Side-chain replacements in a minibinder against CheD

The target was the probable chemoreceptor glutamine deamidase CheD, from bacteria.

Target sequence: MKRVVGVADMAISNKPEEVLITYSLGSCIAVIIYDPYVKAGGMLHYMLPESSMDKEKARKNPSMFADSGISSLFKQSYQLGARKENLIVKAVGGAQILDENGVFNIGKRNYLAMRKIFWRNNVMVTAEHVGGSVNRTVRLEMSTGRVFVKISGLGEIEL

Starting binder sequence: NAKEEFMFDILSTLLKYLLKQGKEFGLSKEEVKKTFKKMLKELGDDYEENGGDYSKYFKKAAKYFLKKLDDDDDDFEFFLDDDDDDKKKKKK

A model of the two together, with the target as the first chain:
């Protein structure tokens, strides 16, 4: 049973029949977390690197920004019994699709913001498929914690 | 409705970000507008593939903000009012 996670949104689950999926990742990043001991986790699809530019919008919708979104994703997983030390963390996206000038570098900025947050919080990302100029679709199977990435026009790989 | 408000919030926030970055890099409003259109295509492809009511609200919000970009610059100054780095004067 698929639950779609769109731009500036997140999903948290402990239901083994669910598959969390997000389509057409370009410059946005999907952050996927999973605690295999309680089989709880989630997926965040954020679009911008920092909440400081609009703290009111970040409070209303934390999933817009890497910092507020990642914080909310982890905290909500704790409400389902996940523990930080058990969370397996994976990341997908951050492409530079359609940024011909390279001036805004939104995909790169989103990725670096995530790296900074995880570094400051002693969180290791165990697998990632990031950067480049490709669209990606990613799914998290809640029953297994397995994460699969599909690149446009190609098959799937497992992270 | 809540889905429409969600879309307007997303696109207004994206536009505010691009305007702030464009100001910091000294870009023209046309360059910011061009980048915003590319981001709208990226996000639009996302919502179109996902289906549901979000796609129609995305299209409505995109039209609104593209039209605002064609209008007078004064409306966008309100989005840029909160960064102390913008207060540095270089005088010559």
């Amino acid at each position: 049973m698929k639950r779609v996670v769109g731009v500036a949104d997140m999903a948290i689950s402990n239901k083994p029949e669910e598959v969390l999926i997000t389509y057409s990742l370009g410059s946005c990043i999907a952050v996927i977390i999973y605690d295999p001991y309680v089989k709880a986790g989630g997926m965040l699809h954020y679009m911008l690197p920092e909440s400081s530019m609009d703290k009111e919008k970040a409070r209303k919708n934390p999933s817009m920004f890497a910092d507020s979104g990642i914080s909310s994703l982890f905290k909500q997983s704790y409400q389902l019994g996940a523990r930080k030390e058990n969370l397996i963390v994976k990341a997908v996206g951050g492409a530079q699709i359609l940024d011909e000038n390279g001036v805004f570098n939104i995909g790169k900025r989103n990725y670096l913001a995530m790296r900074k947050i995880f570094w400051r919080n002693n969180v290791m990302v165990t697998a990632e498929h990031v950067g480049g100029s490709v669209n990606r679709t990613v799914r998290l199977e809640m029953s297994t914690g397995r994460v699969f990435v599909k690149i446009s026009g190609l098959g799937e790989i497992e992270l | 409705n809540a889905k429409e408000e969600f879309m307007f919030d997303i696109l207004s926030t994206l536009l505010k970000y691009l305007l702030k970055q464009g100001k910091e890099f000294g870009l023209s409003k046309e360059e910011v507008k061009k980048t915003f259109k590319k981001m709208l295509k990226e996000l639009g492809d996302d919502y179109e593939e996902n289906g549901g009511d979000y796609s129609k609200y995305f299209k409505k919000a995109a039209k609104y903000f593209l039209k605002k970009l064609d209008d007078d610059d004064d409306d966008f100054e309100f989005f840029l009012d909160d960064d102390d780095d913008d207060k540095k004067k270089k005088k010559k």

Every structure and outcome here was predicted by computation, and none was measured in an experiment.

1. With Leu14Glu/Tyr47Lys, the modelled interface deteriorated severely relative to the parent, the starting binder. No reliable bound arrangement emerged, so the new contacts could not be read. In the parent, binder Leu14 grazed the target's Met47 and Leu48, while binder Tyr47 lay against the target's Val7 and hydrogen-bonded to its backbone. Both replacements put charge beside nonpolar side chains, which may have been costly. The parent was retained.

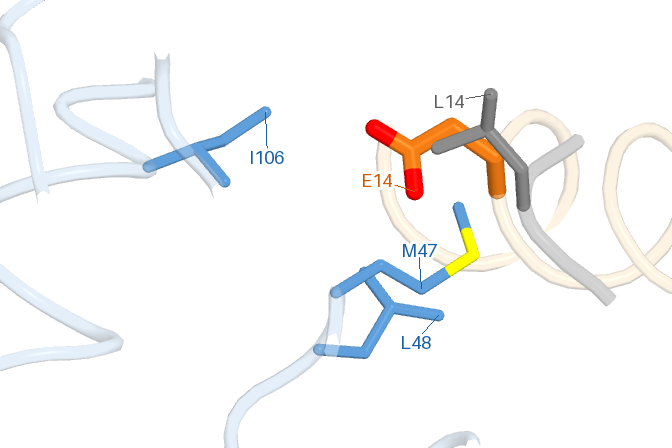
Leu14Glu near the target's Met47, Leu48 and Ile106, with the old side chain in gray, the new one in orange and target residues in blue. These views use one predicted model apiece and draw its polar contacts as dashes; some don't hold up in repeat predictions, and the text doesn't count them.

2. Glu31Arg/Tyr47Phe was predicted to be tolerated, ranking level with the parent, which stayed. Binder position 31, in helix 2, only brushed the target's Phe104 with either charge. Binder Phe47 still rested on the target's Val7 but, lacking a hydroxyl, made no hydrogen bond to it. That bond therefore appeared dispensable.

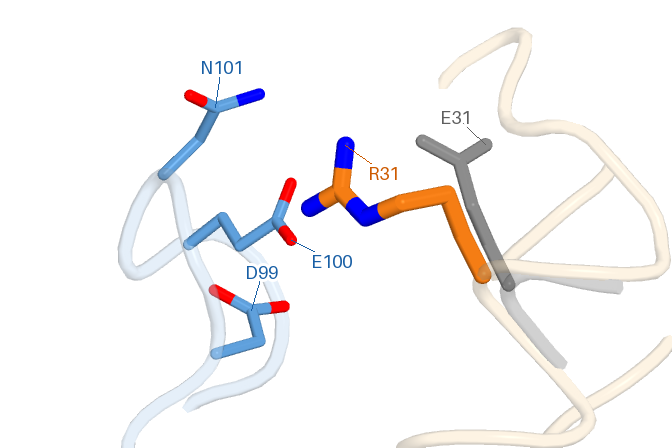
Glu31Arg with the target's Asp99, Glu100 and Asn101.

3. Asp9Glu/Lys38Val left the modelled interface about as good as before, and was not carried forward. In helix 1, binder Asp9 had touched the target's Lys57 and formed a salt bridge with its Lys60; the longer Glu9 barely reached either. In helix 2, Val38 gave up the lysine's salt bridge to the target's Glu100 but met the target's Ile97 as well as Leu98. This nonpolar contact, and a new hydrogen bond from binder Thr13 to target Lys57, may have offset the losses.

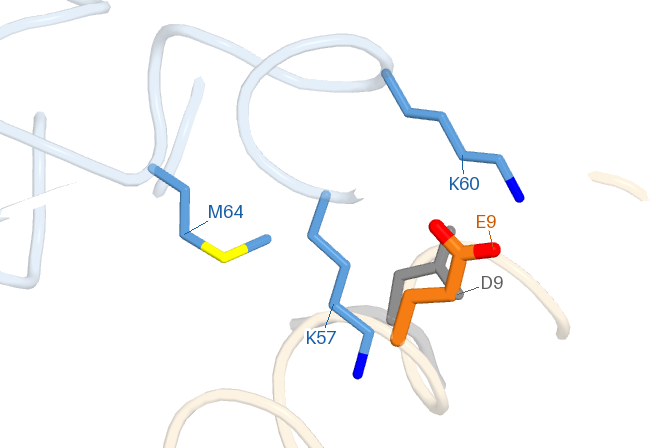
Asp9Glu with the target's Lys57, Lys60 and Met64.

4. Leu27Ile/Tyr47Pro made no appreciable difference to the modelled interface, so the parent stood. Ile27, in the binder's loop between helices 1 and 2, covered the target's Val103 and Phe104 as leucine had. Binder Pro47 left the target's Val7 for its Tyr23. Tolerance of so drastic a replacement suggested that a ring at binder position 47 was unnecessary, and pointed to Leu14Glu, or the added lysine charge, as the trouble in design 1.

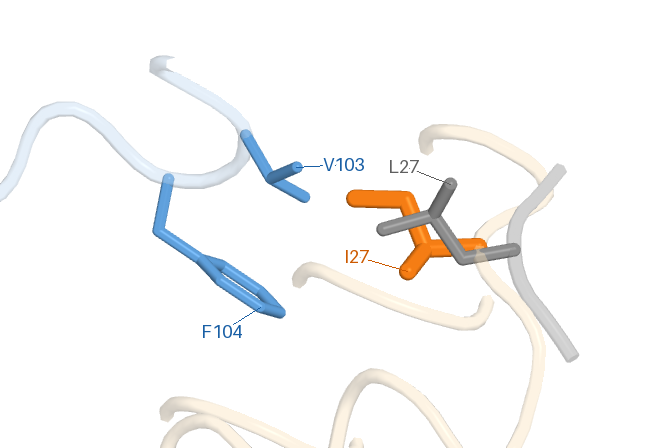
Leu27Ile with the target's Val103 and Phe104.

5. Lys38Trp/Glu49Leu was predicted to be damaging and was discarded. Binder Trp38 lay on the target's Leu98 and Asp99, without the salt bridge to Glu100. Binder Leu49 kept contact with the target's Tyr23 but could not reproduce the glutamate's hydrogen bond to Ser24. Since Val38 had lost the same salt bridge without net harm, the bulk of tryptophan or the missing hydrogen bond seemed the likelier cause.

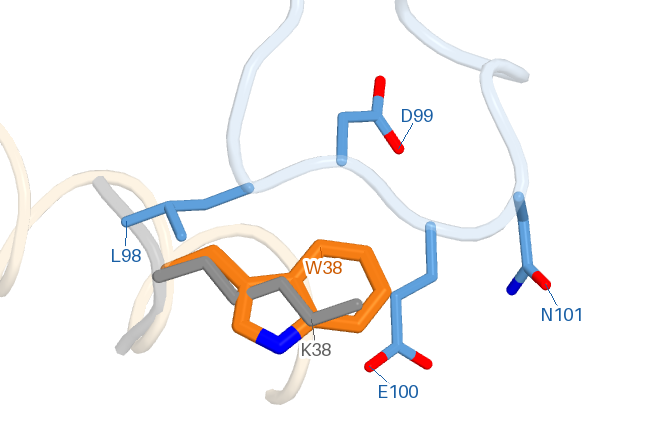
Lys38Trp with the target's Leu98, Asp99, Glu100 and Asn101.

6. The modelled interface deteriorated with Leu18Ser/Lys38Leu, and the parent was kept. Binder Leu18, in helix 1, had pressed against the target's Phe104, which the small, polar serine scarcely reached. Binder Leu38 held on to the target's Leu98 but lost the Glu100 salt bridge. Uncovering the phenylalanine was a plausible cost, although the two replacements could not be separated.

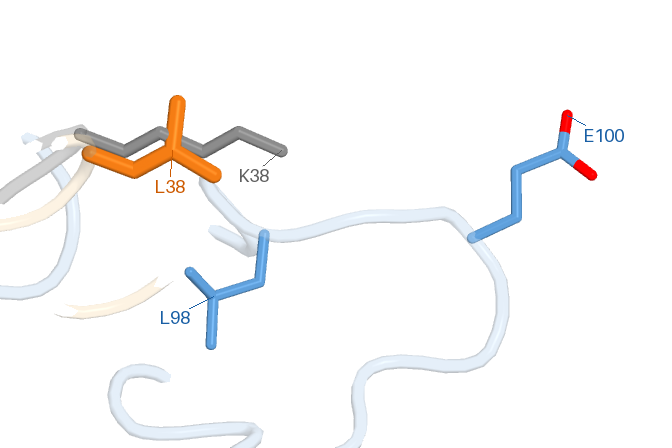
Lys38Leu with the target's Leu98 and Glu100.

7. Thr13Val/Glu31Gln was predicted to be advantageous, and this design became the parent. Binder Thr13, in helix 1, had sat on the target's Met64 and Phe65. Valine, of similar shape but with a methyl in place of the hydroxyl, kept these contacts and also reached the target's Asp54 and Lys57. Binder Gln31 made no lasting contact. A better match to the nonpolar patch probably explained the gain, though valine was not tested alone.

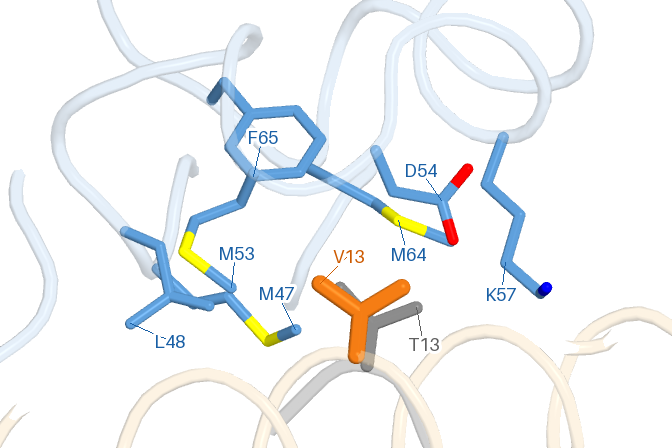
Thr13Val among the target's Met53, Asp54, Lys57, Met64 and Phe65.

8. With Phe6Ile/Leu27Arg the modelled interface deteriorated, leaving design 7 as the parent. Binder Phe6 had rested on the target's Ala8, whereas Ile6 only grazed the target's Asn61. Binder Arg27 retained the target's Val103 but lost Phe104, and the neighbouring binder Phe25 came away from Val103. A charged residue seemed a poor cover for this hydrophobic target loop, and the missing ring at position 6 may also have counted.

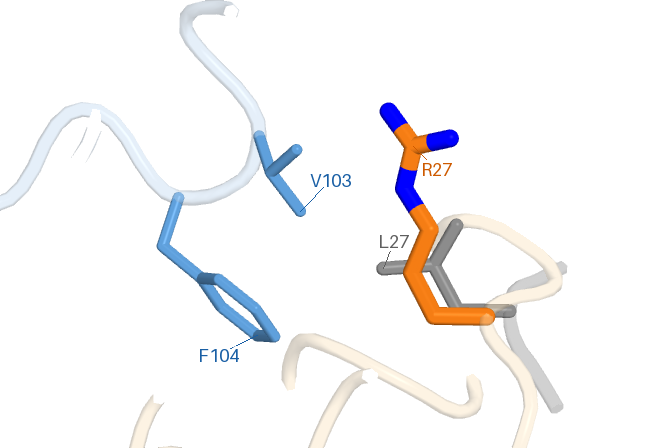
Leu27Arg with the target's Val103 and Phe104.

9. Ile10Phe/Glu42Trp was predicted to be damaging and was set aside. Binder Phe10 added the target's Val7 and Met64 to the Ala8 and Met47 contacts of isoleucine. In helix 2, binder Glu42 had hydrogen-bonded to the backbone and side chain of the target's Ser27; tryptophan lost these bonds while spreading onto the target's Ser24, Leu25 and Asn135. Broader contact apparently did not repay the lost polar anchor or the possible crowding.

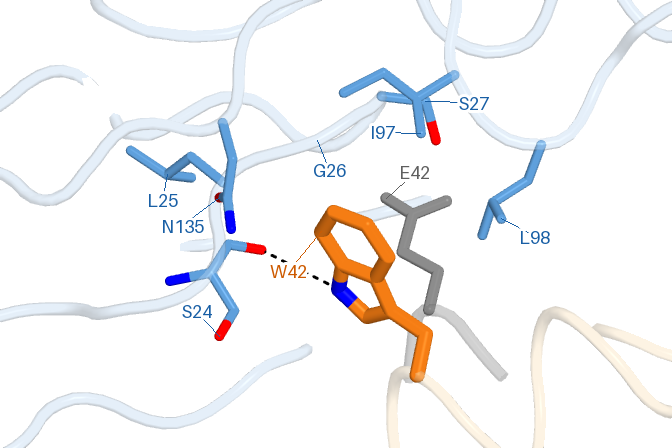
Glu42Trp with the target's Ser24, Leu25, Gly26, Ser27, Leu98 and Asn135.

10. Phe6Tyr/Tyr17Gln made the modelled interface deteriorate sharply, and the parent remained. Binder Tyr6 formed backbone hydrogen bonds with the target's Val7 and Ala8 in place of the earlier packing. Binder Tyr17, in helix 1, had lain across the target's Leu48, Pro49 and Met53. Glutamine lost Pro49, and binder Gln21 lost its hydrogen bond to the target's Arg109. Removing a broad ring from a nonpolar surface was the more likely source of harm.

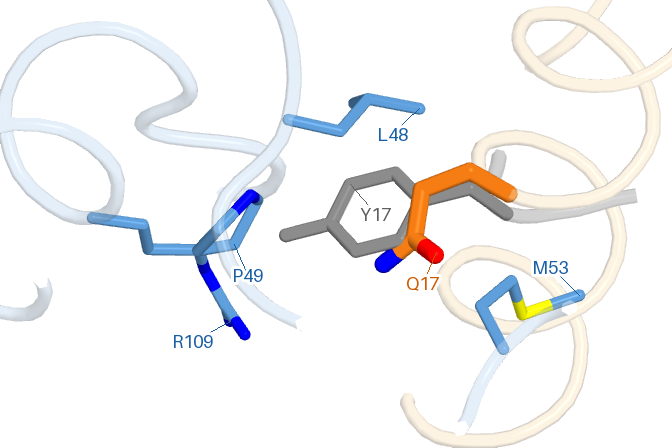
Tyr17Gln with the target's Leu48, Pro49, Met53 and Arg109.

11. The modelled interface improved with Ile10Leu/Met39Tyr, which gave the new parent. Binder Leu10 kept the target's Met47 and exchanged Ala8 for Val7 and Met64. In helix 2, binder Met39 had touched the target's Ile106; tyrosine also reached Ile97 and hydrogen-bonded to the Ile106 backbone. Leucine's different branching may have fitted better, while tyrosine offered both a nonpolar face and a partner for a backbone polar group. Either or both could have produced the gain.

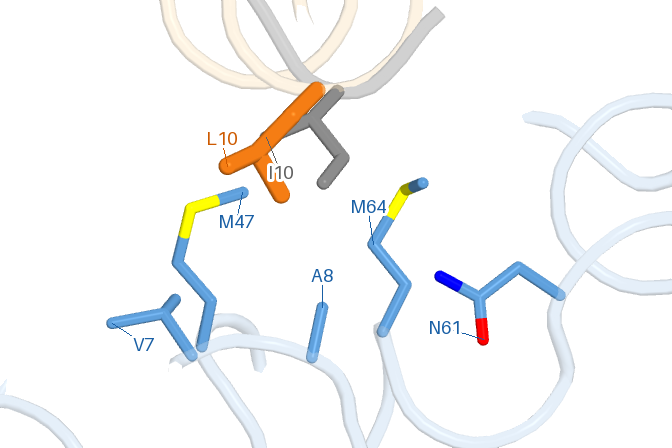
Ile10Leu with the target's Val7, Ala8, Met47, Asn61 and Met64.

12. Lys23Val/Lys38Tyr was predicted to be damaging, so design 11 remained the parent. Binder position 23 made no consistent target contact with either residue. Binder Tyr38 still met the target's Ile97 but lost the hydrogen bond that lysine now made to the target's Leu98 backbone. Together with designs 5 and 6, this suggested that large hydrophobic residues suited position 38 poorly, although an effect of Val23 within the binder remained possible.

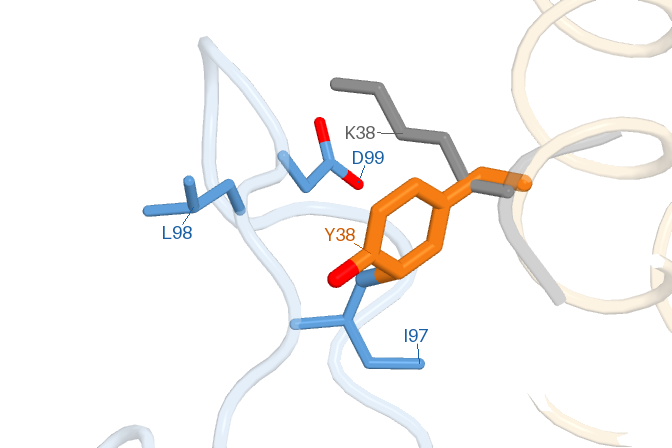
Lys38Tyr with the target's Ile97, Leu98 and Asp99.

13. Under Leu10Phe/Asn50Ala the modelled interface deteriorated, and both replacements were dropped. Binder Phe10 kept leucine's partners and added the target's Ala8, but binder Val13 lost the target's Met64. Binder Ala50 barely reached the target's Tyr23, on which asparagine had rested. Phenylalanine at position 10 had also accompanied a decline in design 9, hinting that the ring was too large, though neither design isolated it.

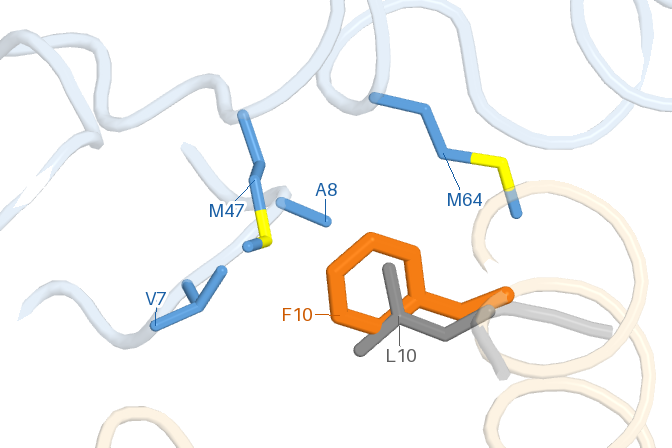
Leu10Phe with the target's Val7, Ala8, Met47 and Met64.

14. Tyr17Asn/Tyr39Asp was predicted to be severely damaging, and the parent was unchanged. The binder could not be placed reliably on the target. In the parent, both binder tyrosines touched the target's Ile106, with Tyr17 also covering Leu48, Pro49 and Met53, and Tyr39 reaching Ile97. Short polar or charged side chains presumably could not cover this hydrophobic surface.

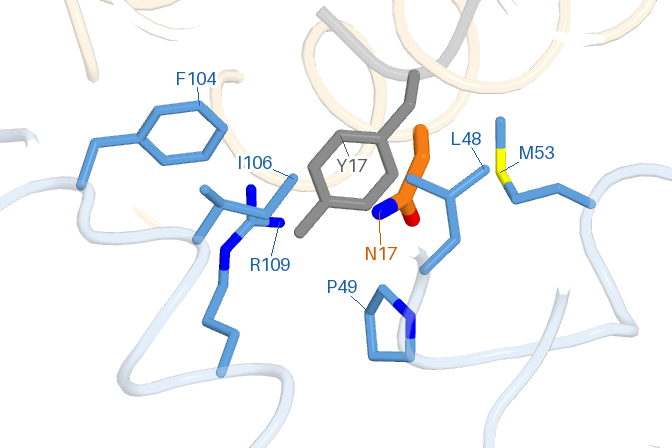
Tyr17Asn with the target's Leu48, Pro49, Met53, Phe104, Ile106 and Arg109.

15. The modelled interface deteriorated greatly with Leu27Asn/Tyr39Arg, which was not kept. Binder Asn27 touched the target's Phe104 but no longer Val103. Binder Arg39 hydrogen-bonded to the target's Ser27, abandoning Ile97 and Ile106 along with the tyrosine's backbone bond. As with Arg27 and Asp39 earlier, polar groups seemed poor substitutes for nonpolar contact at these positions.

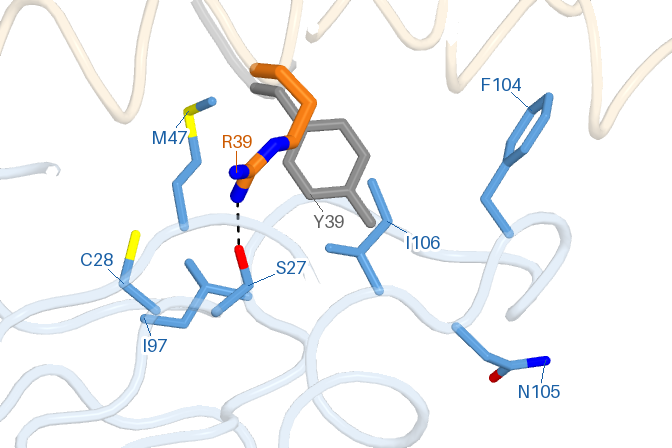
Tyr39Arg with the target's Ser27, Ile97, Phe104 and Ile106.

16. Gln21Leu/Thr35Gly was predicted to be advantageous and was carried forward. Binder Gln21, in helix 1, had touched the target's Phe104; leucine lay against both Phe104 and Arg109. Binder Gly35, in helix 2, largely gave up the threonine's contact with Phe104, while binder Tyr39 gained contact with that ring and binder Tyr17 reached Arg109. Leucine may have supplied a better nonpolar cover and glycine room for the ring to settle, but their shares were unresolved.

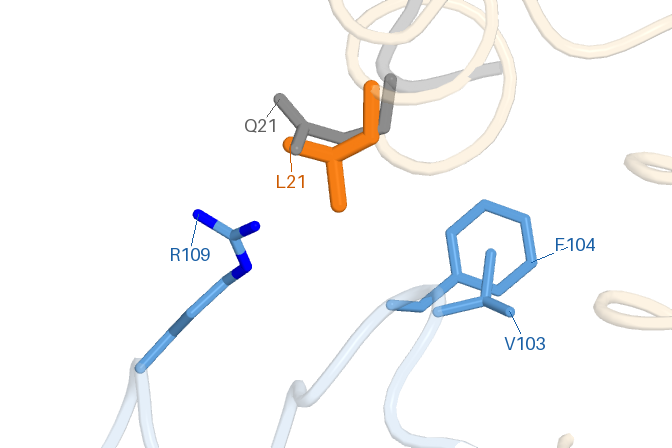
Gln21Leu with the target's Val103, Phe104 and Arg109.

Design 16 was the best overall, with a confidently predicted interface that ranked far above that of the starting binder. It carried Ile10Leu/Thr13Val/Gln21Leu/Glu31Gln/Thr35Gly/Met39Tyr.

Final binder sequence: NAKEEFMFDLLSVLLKYLLKLGKEFGLSKEQVKKGFKKYLKELGDDYEENGGDYSKYFKKAAKYFLKKLDDDDDDFEFFLDDDDDDKKKKKK

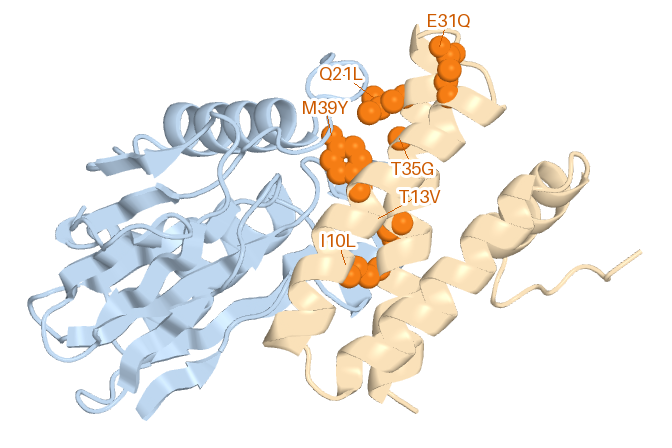
The final complex, with the target in pale blue, the binder in pale orange and the side chains that differ from the start as orange spheres.

Since replacements always came in pairs, the lessons for single positions remained inferences. The predictions favored a nonpolar face on binder helix 1: leucine at 10 against the target's Val7, Met47 and Met64, valine at 13 against its Met64 and Phe65, and tyrosine at 17 across its Leu48, Pro49, Met53 and Ile106. Around the target's Phe104 they favored leucines at binder positions 18 and 21 and leucine or isoleucine at 27. In helix 2 they favored tyrosine at 39, covering the target's Phe104 and Ile106 and bonding to the Ile106 backbone, with glycine accommodated at 35.

Polar contacts flanked this core. Binder Glu42 hydrogen-bonded to the target's Ser27, binder Glu5 and Asp9 paired with the target's Lys60, and binder Lys16 paired with its Asp54. Binder positions 31 and 47 appeared comparatively permissive.

The predictions disfavored polar or charged replacements at binder positions 14, 17, 18, 27 and 39, and designs with large hydrophobic residues at 38 or 42, phenylalanine at 10, or a change from phenylalanine at 6. Overall, they favored well-fitted nonpolar side chains on the target's hydrophobic patches, with polar partners kept for Ser27 and the charged rim.